Side-chain replacements in a minibinder against a bacterial methyltransferase

A surface that mixes charged and oily groups poses a chemical problem: a binder must cover the nonpolar patches without stranding nearby charges away from water. This site on a bacterial class I SAM-dependent methyltransferase was such a surface, with aspartates, glutamates and lysines among prolines, aromatic rings and exposed loop backbone. All structures and binding effects were computed predictions, with no experimental measurement behind them.

Target sequence: MIELPDFEKTYDYENYFYWTSDTQRVGKLLAHYELFKIAQKSEGSIVECGVFKGASLIRFAVFRKLFPVSEQKKIIGFDSFAEFPHTEFEPDKKMRVDFVEECGEQSISTEQLMKVLAHKKCEENIELIAGDITKTIPEYLKKNPDLKISLLNLDADLYEPSVTILENFYPRLSKGGVLILDDYGVFPGETKAADDYFKDMNIEIKKFPFSSTPSYLIKE

Starting binder sequence: MRYRFYASRSPSGRIRELEIYDGKRKYGFIRVSEKRRKGFIEGWLLYLKEKMSPEDYRRLLEVIRR

This is the structural model for those sequences.
């Protein structure tokens, strides 16, 4: 289980982030905000596939709070909420070793994430689904056959879960809704999954000029 | 020749960033942190060897080994 920081030291943590982060970290924040705004115009839940330490899920919860609409969108998070998954895709195996060494193997737990969201008063209308995404996503659809998605953040990195997310959730993305490919061009598995899925669809995977990640597309 | 490659390096010669362009599109962006992240480069090489022409792959190896 990861260790949560001292919640009373926010000012220090903010300064440390601006001192230490690459400018692309701010670029990703801006890209997520622009994409959130686009998705707000479409019907459906905000779905985060791959939560890890919670940065993007928390970010979208904060955006919902800062920019409310008459009907608040549900946020649904899918992750193991435990160890980072293993993979059979050989290119990803190489990168998994380095990723785990750099970032750790443990995700935030559902209980820890809800504590963080409650501290921010952003915990309303959030559902967290713990388990292997390749199993929990198909199971969720059986229980929720009418699911519509306005913002789908594919943040699973690895090939197998990325294929599952695209095959099951991309069809549920509303017209005008946003797919975020958070590590397209960074993790080969996520990149391959997206390249294969869209190869015959005459769809352009885009980036903002100010940020190397994420990539995105808007469903027509 | 379909792909173009750009690398930035630390003073010690270690790759810090590798960019891969597919025509006009930035296709890949691999950043190597202060810690050595050989696995990110190696993983991409495994994938791209099957994806790229032998000529494009050879050029990629030249950029990495510079």

The 66-residue binder met the target through its third strand, the following loop and its helix. Each trial made replacements in the best binder so far, the incumbent, and was compared with it.

Trial 1, G28->V + L46->E, was predicted to be deleterious. In the helix, L46 had rested against target E90, P91 and K94. Glutamate formed a salt bridge with that lysine but put its negative charge near target E90. In the strand, valine only grazed the target, as glycine had. Either replacement could have been responsible, and the starting design remained the incumbent.

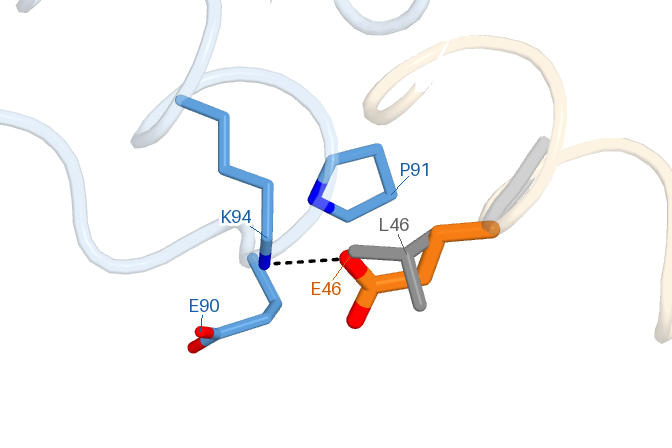
L46->E beside target E90, P91 and K94, with the old side chain gray, the new one orange and target residues blue. In every panel, a dashed line is a polar contact in that particular model; only those that persist from model to model count as bonds in the text.

In trial 2, P11->K was predicted to be neutral and was not kept. Neither residue at this loop position made steady contact with the target. The hydrogen bond from binder K26 to target S212 disappeared, apparently at little cost.

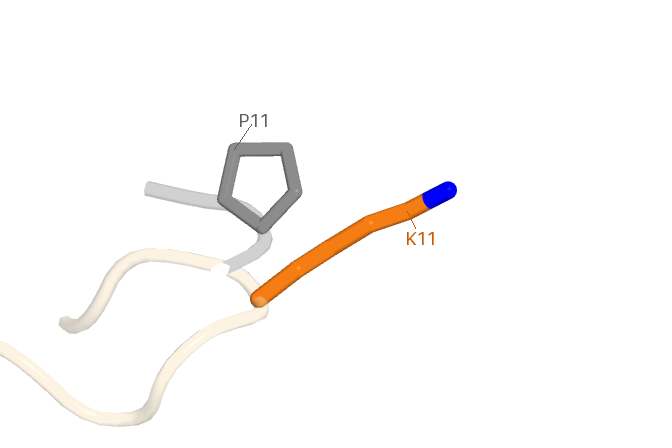
P11->K, with no target residue close enough to draw.

The prediction for trial 3, Y27->T, was neutral, so tyrosine stayed. In the strand, Y27 had lain against target Y184 and T191 and hydrogen-bonded to target D195. Threonine gave up the packing but kept the bond, suggesting that a hydroxyl for the aspartate mattered more than the ring.

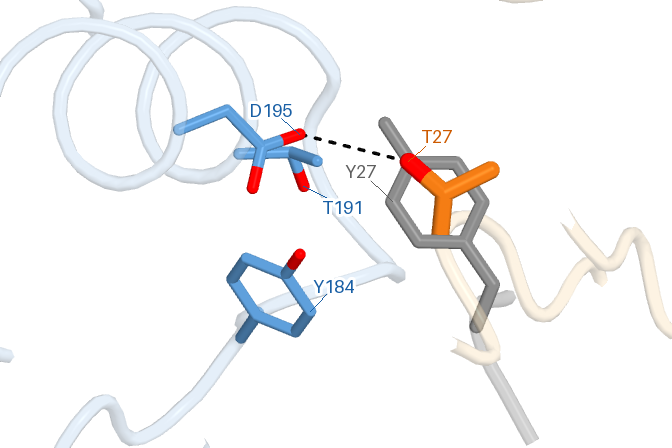
Y27->T with target Y184, T191 and D195.

Trial 4 combined K38->V + Y47->I and was predicted to be deleterious. Helix residue Y47 had covered target P91, P188 and K192, whereas isoleucine left the lysine and reached target F89. Nearby, V38 gained a backbone hydrogen bond to target D98, which K38 had only brushed. Losing the ring may have hurt, but the effects were not separable.

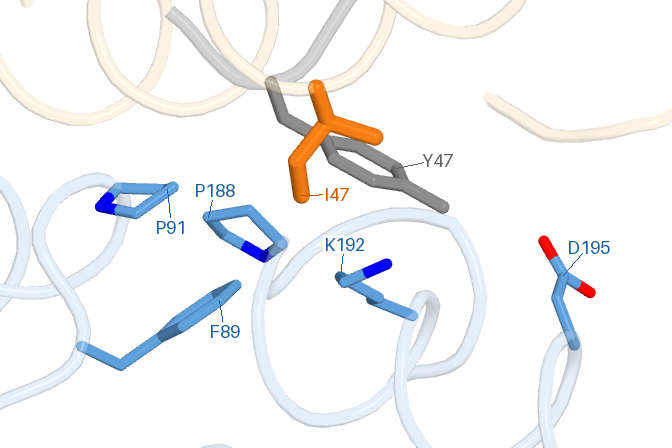
Y47->I among target F89, P91, P188, K192 and D195.

K35->A + F40->V, in trial 5, was predicted to be deleterious. From the helix, F40 had spanned target M95, D98, F99 and F187, of which valine reached only M95. Alanine in the loop also lost the packing of K35 against target E102. Both replacements shortened a contacting side chain, and either could account for the result.

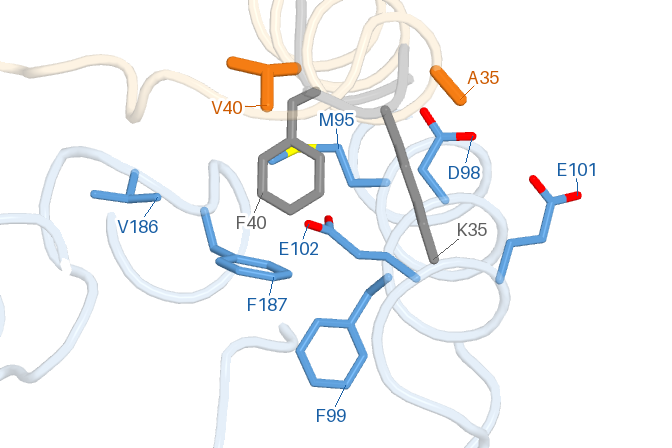
K35->A + F40->V with target M95, D98, F99, E102 and F187.

Trial 6 brought Y27->H + F40->L, a pair predicted to be deleterious. Histidine lost the hydrogen bond to target D195 and only skimmed target Y184 and I205. Leucine, like valine before it, retained just target M95. The patch may need the reach of an aromatic ring, although position 40 was not tested alone.

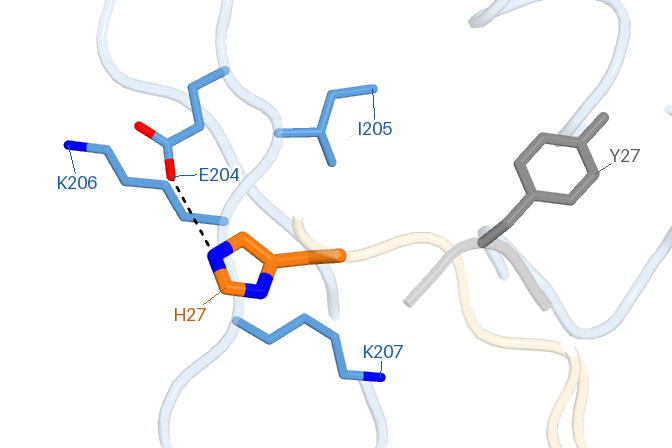
Y27->H near target E204, I205, K206 and K207, with the old binder laid onto the new pose.

On its own in trial 7, Y47->M was predicted to be deleterious. Methionine preserved the packing on target P91, P188 and K192 and added target F89, so these contacts did not explain the decline. Perhaps a rigid, flat ring suited the prolines better than a flexible chain.

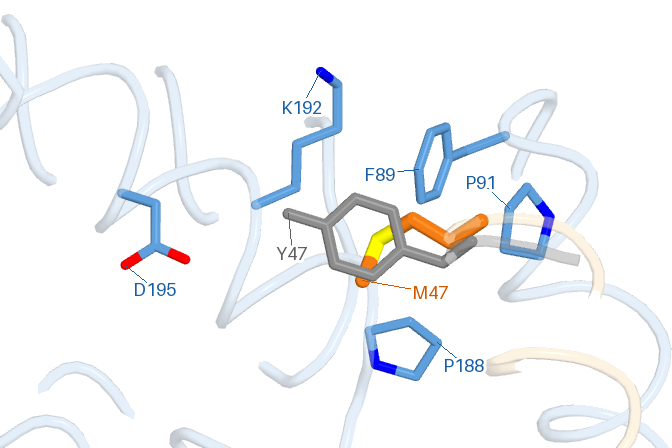
Y47->M with target F89, P91, P188, K192 and D195.

A deleterious effect was predicted for Y27->L in trial 8. Leucine made only glancing contact with target Y184, G185, T191 and D195, and its side chain could not hydrogen-bond. Threonine had kept the bond to the aspartate and been tolerated, while histidine and leucine had lost it, which pointed to that bond as the useful feature of position 27.

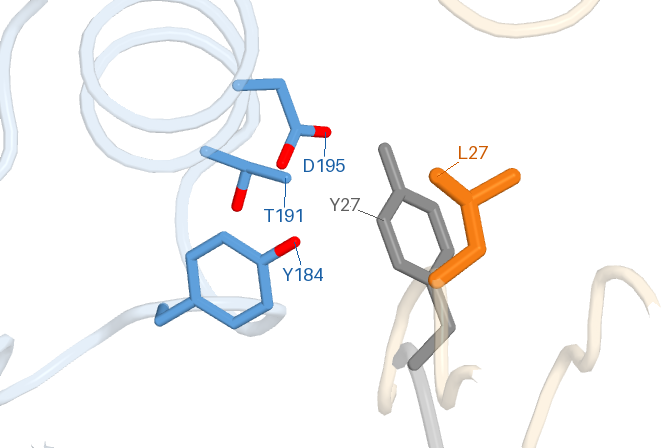
Y27->L beside target Y184, T191 and D195.

Trial 9, R36->W + E42->W, was predicted to be deleterious. Loop residue R36 had hardly met the target, and its replacement settled against target F99 and E102. In the helix, E42 had lightly touched target K94, but tryptophan found no steady partner. Removing charges that complemented the nearby surface may have outweighed the new packing.

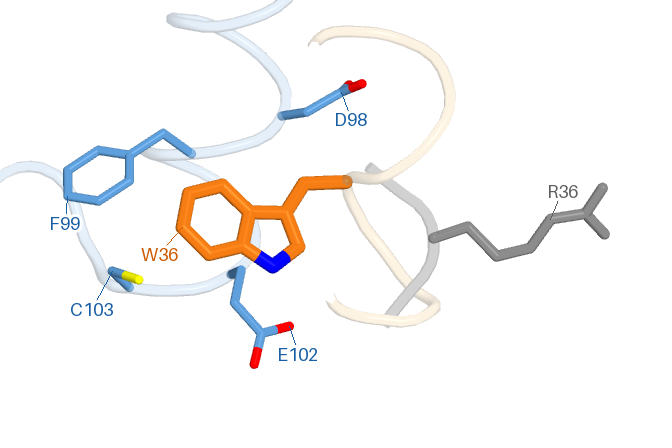
R36->W with target D98, F99, E102 and C103, the old binder overlaid on the new pose.

For trial 10, I30->H, the predicted effect was deleterious. Isoleucine had only grazed target G185, while histidine lay against target S212. The backbone hydrogen bond to target G185 moved from binder F29 to binder G28, suggesting that the strand had slipped into a less favorable alignment.

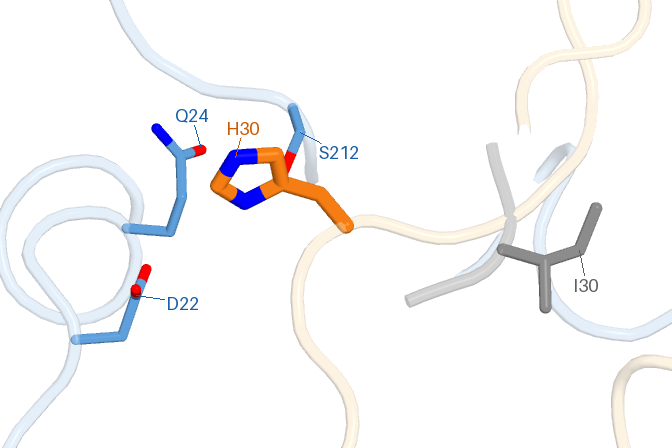
I30->H near target D22, Q24 and S212, with the old binder superposed on the new pose.

G43->V in trial 11 was predicted to be strongly deleterious. This helix glycine had sat in light contact with target P91, K94, M95 and P188. With valine, the complex could not be modelled with confidence. The likely reason was steric: glycine let the helix approach closely, leaving no room for a branched side chain.

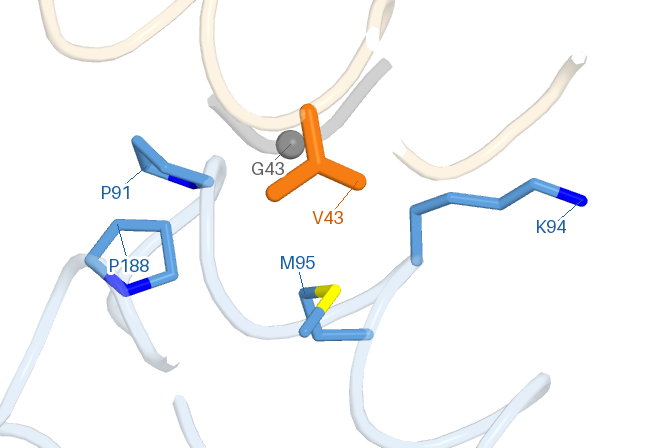
G43->V amid target P91, K94, M95 and P188.

In trial 12, V32->L was predicted to be beneficial, and this design became the incumbent. Neither side chain at this strand position touched the target steadily. However, binder R31 now packed against target D22, and binder K35 against target E101. The effect was presumably indirect, perhaps through better seating of the strand and loop.

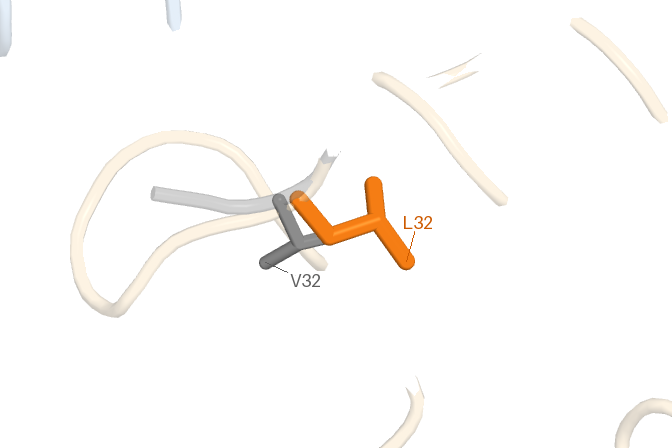
V32->L, with no target residue near enough to show.

Trial 13 tested L46->E alone, and it was predicted to be neutral, so leucine stayed. Glutamate still lay against target E90 and P91 and exchanged packing on target K94 for a salt bridge, apparently an even trade. This cast suspicion on G28->V in trial 1, though the incumbent had since changed.

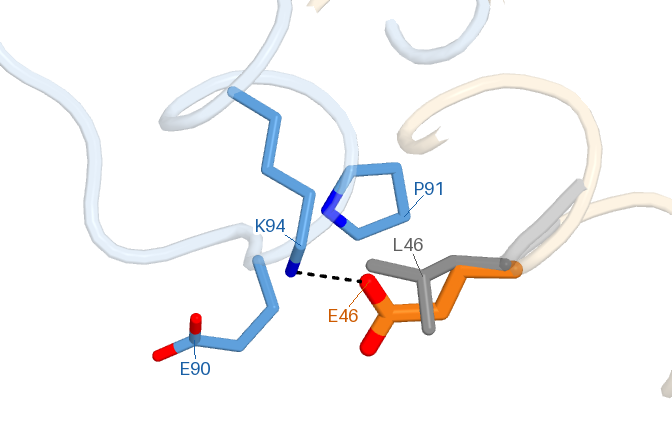
L46->E with target E90, P91 and K94.

The pair in trial 14, R37->Y + L46->H, was predicted to be strongly deleterious. The backbone of loop residue R37 had hydrogen-bonded to target D98, and with tyrosine that bond vanished. Histidine kept target E90 and P91 but lost K94, which both leucine and glutamate had engaged. Either loss could have contributed.

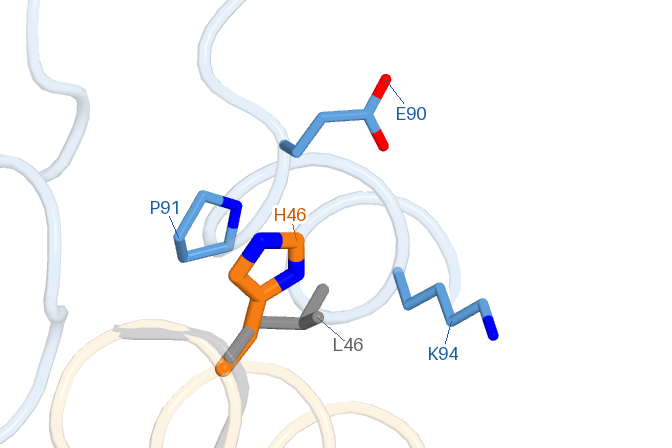
L46->H beside target E90, P91 and K94.

A strongly deleterious effect was predicted in trial 15 for Y47->L + K51->E. In the incumbent, Y47 also hydrogen-bonded to target D195, and helix residue K51 formed a salt bridge with it. Leucine kept the packing but not the bond, while glutamate paired with target K192 instead. Binder Y27 and R31 lost packing too. Withdrawing both partners from the aspartate plausibly unsettled the interface.

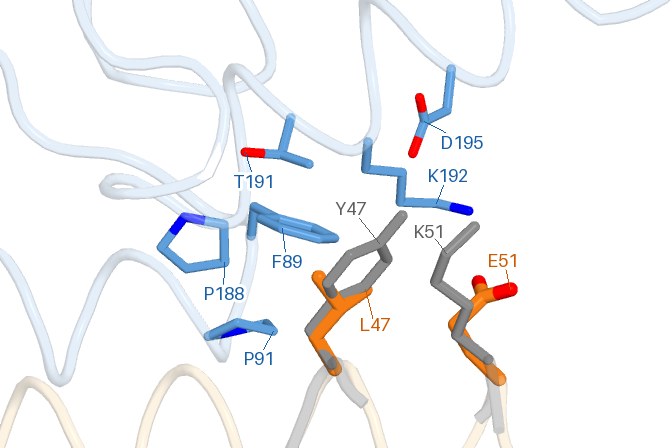
Y47->L + K51->E with target P91, P188, K192 and D195.

Trial 16, F29->Y + S33->N, was predicted to be beneficial, and both replacements entered the incumbent. Tyrosine preserved the strand's backbone hydrogen bond to target G185 and its packing on target S212. In the loop, asparagine bonded to target E102 as serine had. The unchanged contacts did not explain the gain, and neither replacement could be credited individually.

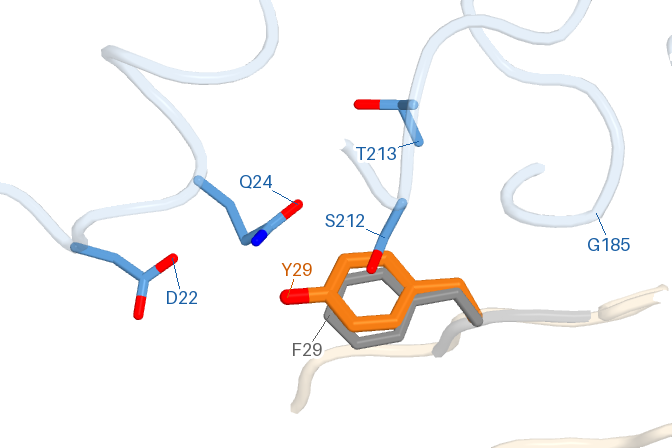
F29->Y with target D22, Q24, G185, S212 and T213.

R37->I, in trial 17, was predicted to be strongly deleterious. As with tyrosine, the backbone hydrogen bond to target D98 was lost, and binder W44 also parted from target F187. A side chain can influence a backbone bond by shaping the local turn, so bulky, uncharged residues may have distorted the entry to the helix. They also removed a positive charge near an acidic surface.

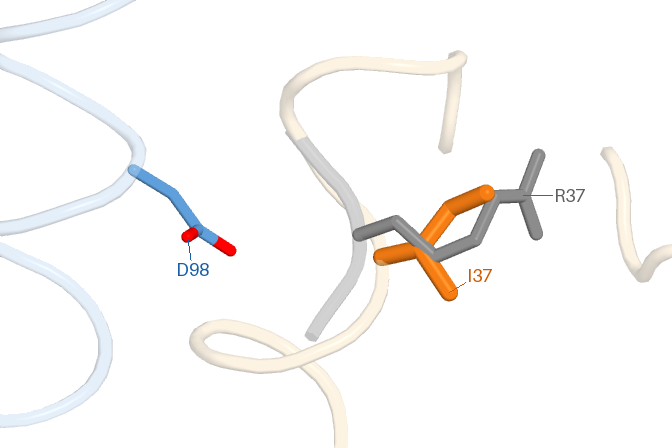
R37->I next to target D98.

Trial 18 made I30->V, which was predicted to be deleterious. Both residues only brushed target G185, yet binder W44 lost its packing on target F187 and binder Y47 its hydrogen bond to target D195. Together with the histidine result, this suggested that isoleucine helped hold the binder's interface in shape.

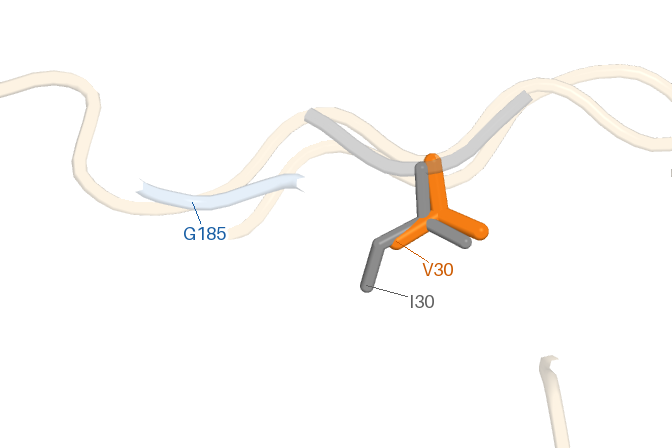
I30->V near target G185.

The best design overall came from trial 16 and carried F29->Y + V32->L + S33->N. It was predicted to be a large improvement on the start, with a confidently modelled interface.

Final binder sequence: MRYRFYASRSPSGRIRELEIYDGKRKYGYIRLNEKRRKGFIEGWLLYLKEKMSPEDYRRLLEVIRR

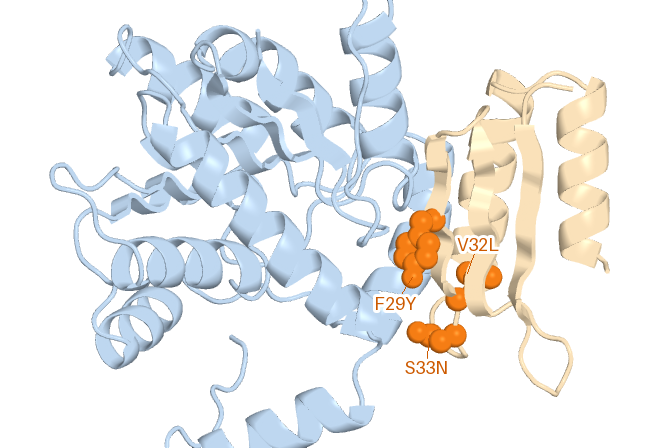
The final complex, with the target pale blue, the binder pale orange and side chains differing from the start as orange spheres.

The predictions favored a closely seated binder helix, with glycine at 43 and aromatic residues around it. Binder F40 covered target M95 and F187, and Y47 covered target P91, P188 and K192. Binder W44, never replaced, lay along target G185 to P188 and hydrogen-bonded to that loop's backbone. Position 46 accepted leucine or glutamate, both of which engaged target K94.

Around this center, the predictions favored polar partners for the target's acids. Target D195 was met by tyrosine or threonine at binder position 27, along with Y47 and K51. Target D98 accepted backbone hydrogen bonds from binder residues 37 to 40, with arginine preferred at 37. The binder strand bonded to target G185 through the backbone at 29, and did best with I30, L32 and the Y29 and N33 pair.

The predictions disfavored added bulk at binder position 43, bulky uncharged residues at 37, loss of the hydrogen bond at 27 and aliphatic substitutes for Y47. Shrinking F40 and reversing the charge of K51 also looked unfavorable, though both were seen only in combination with other replacements.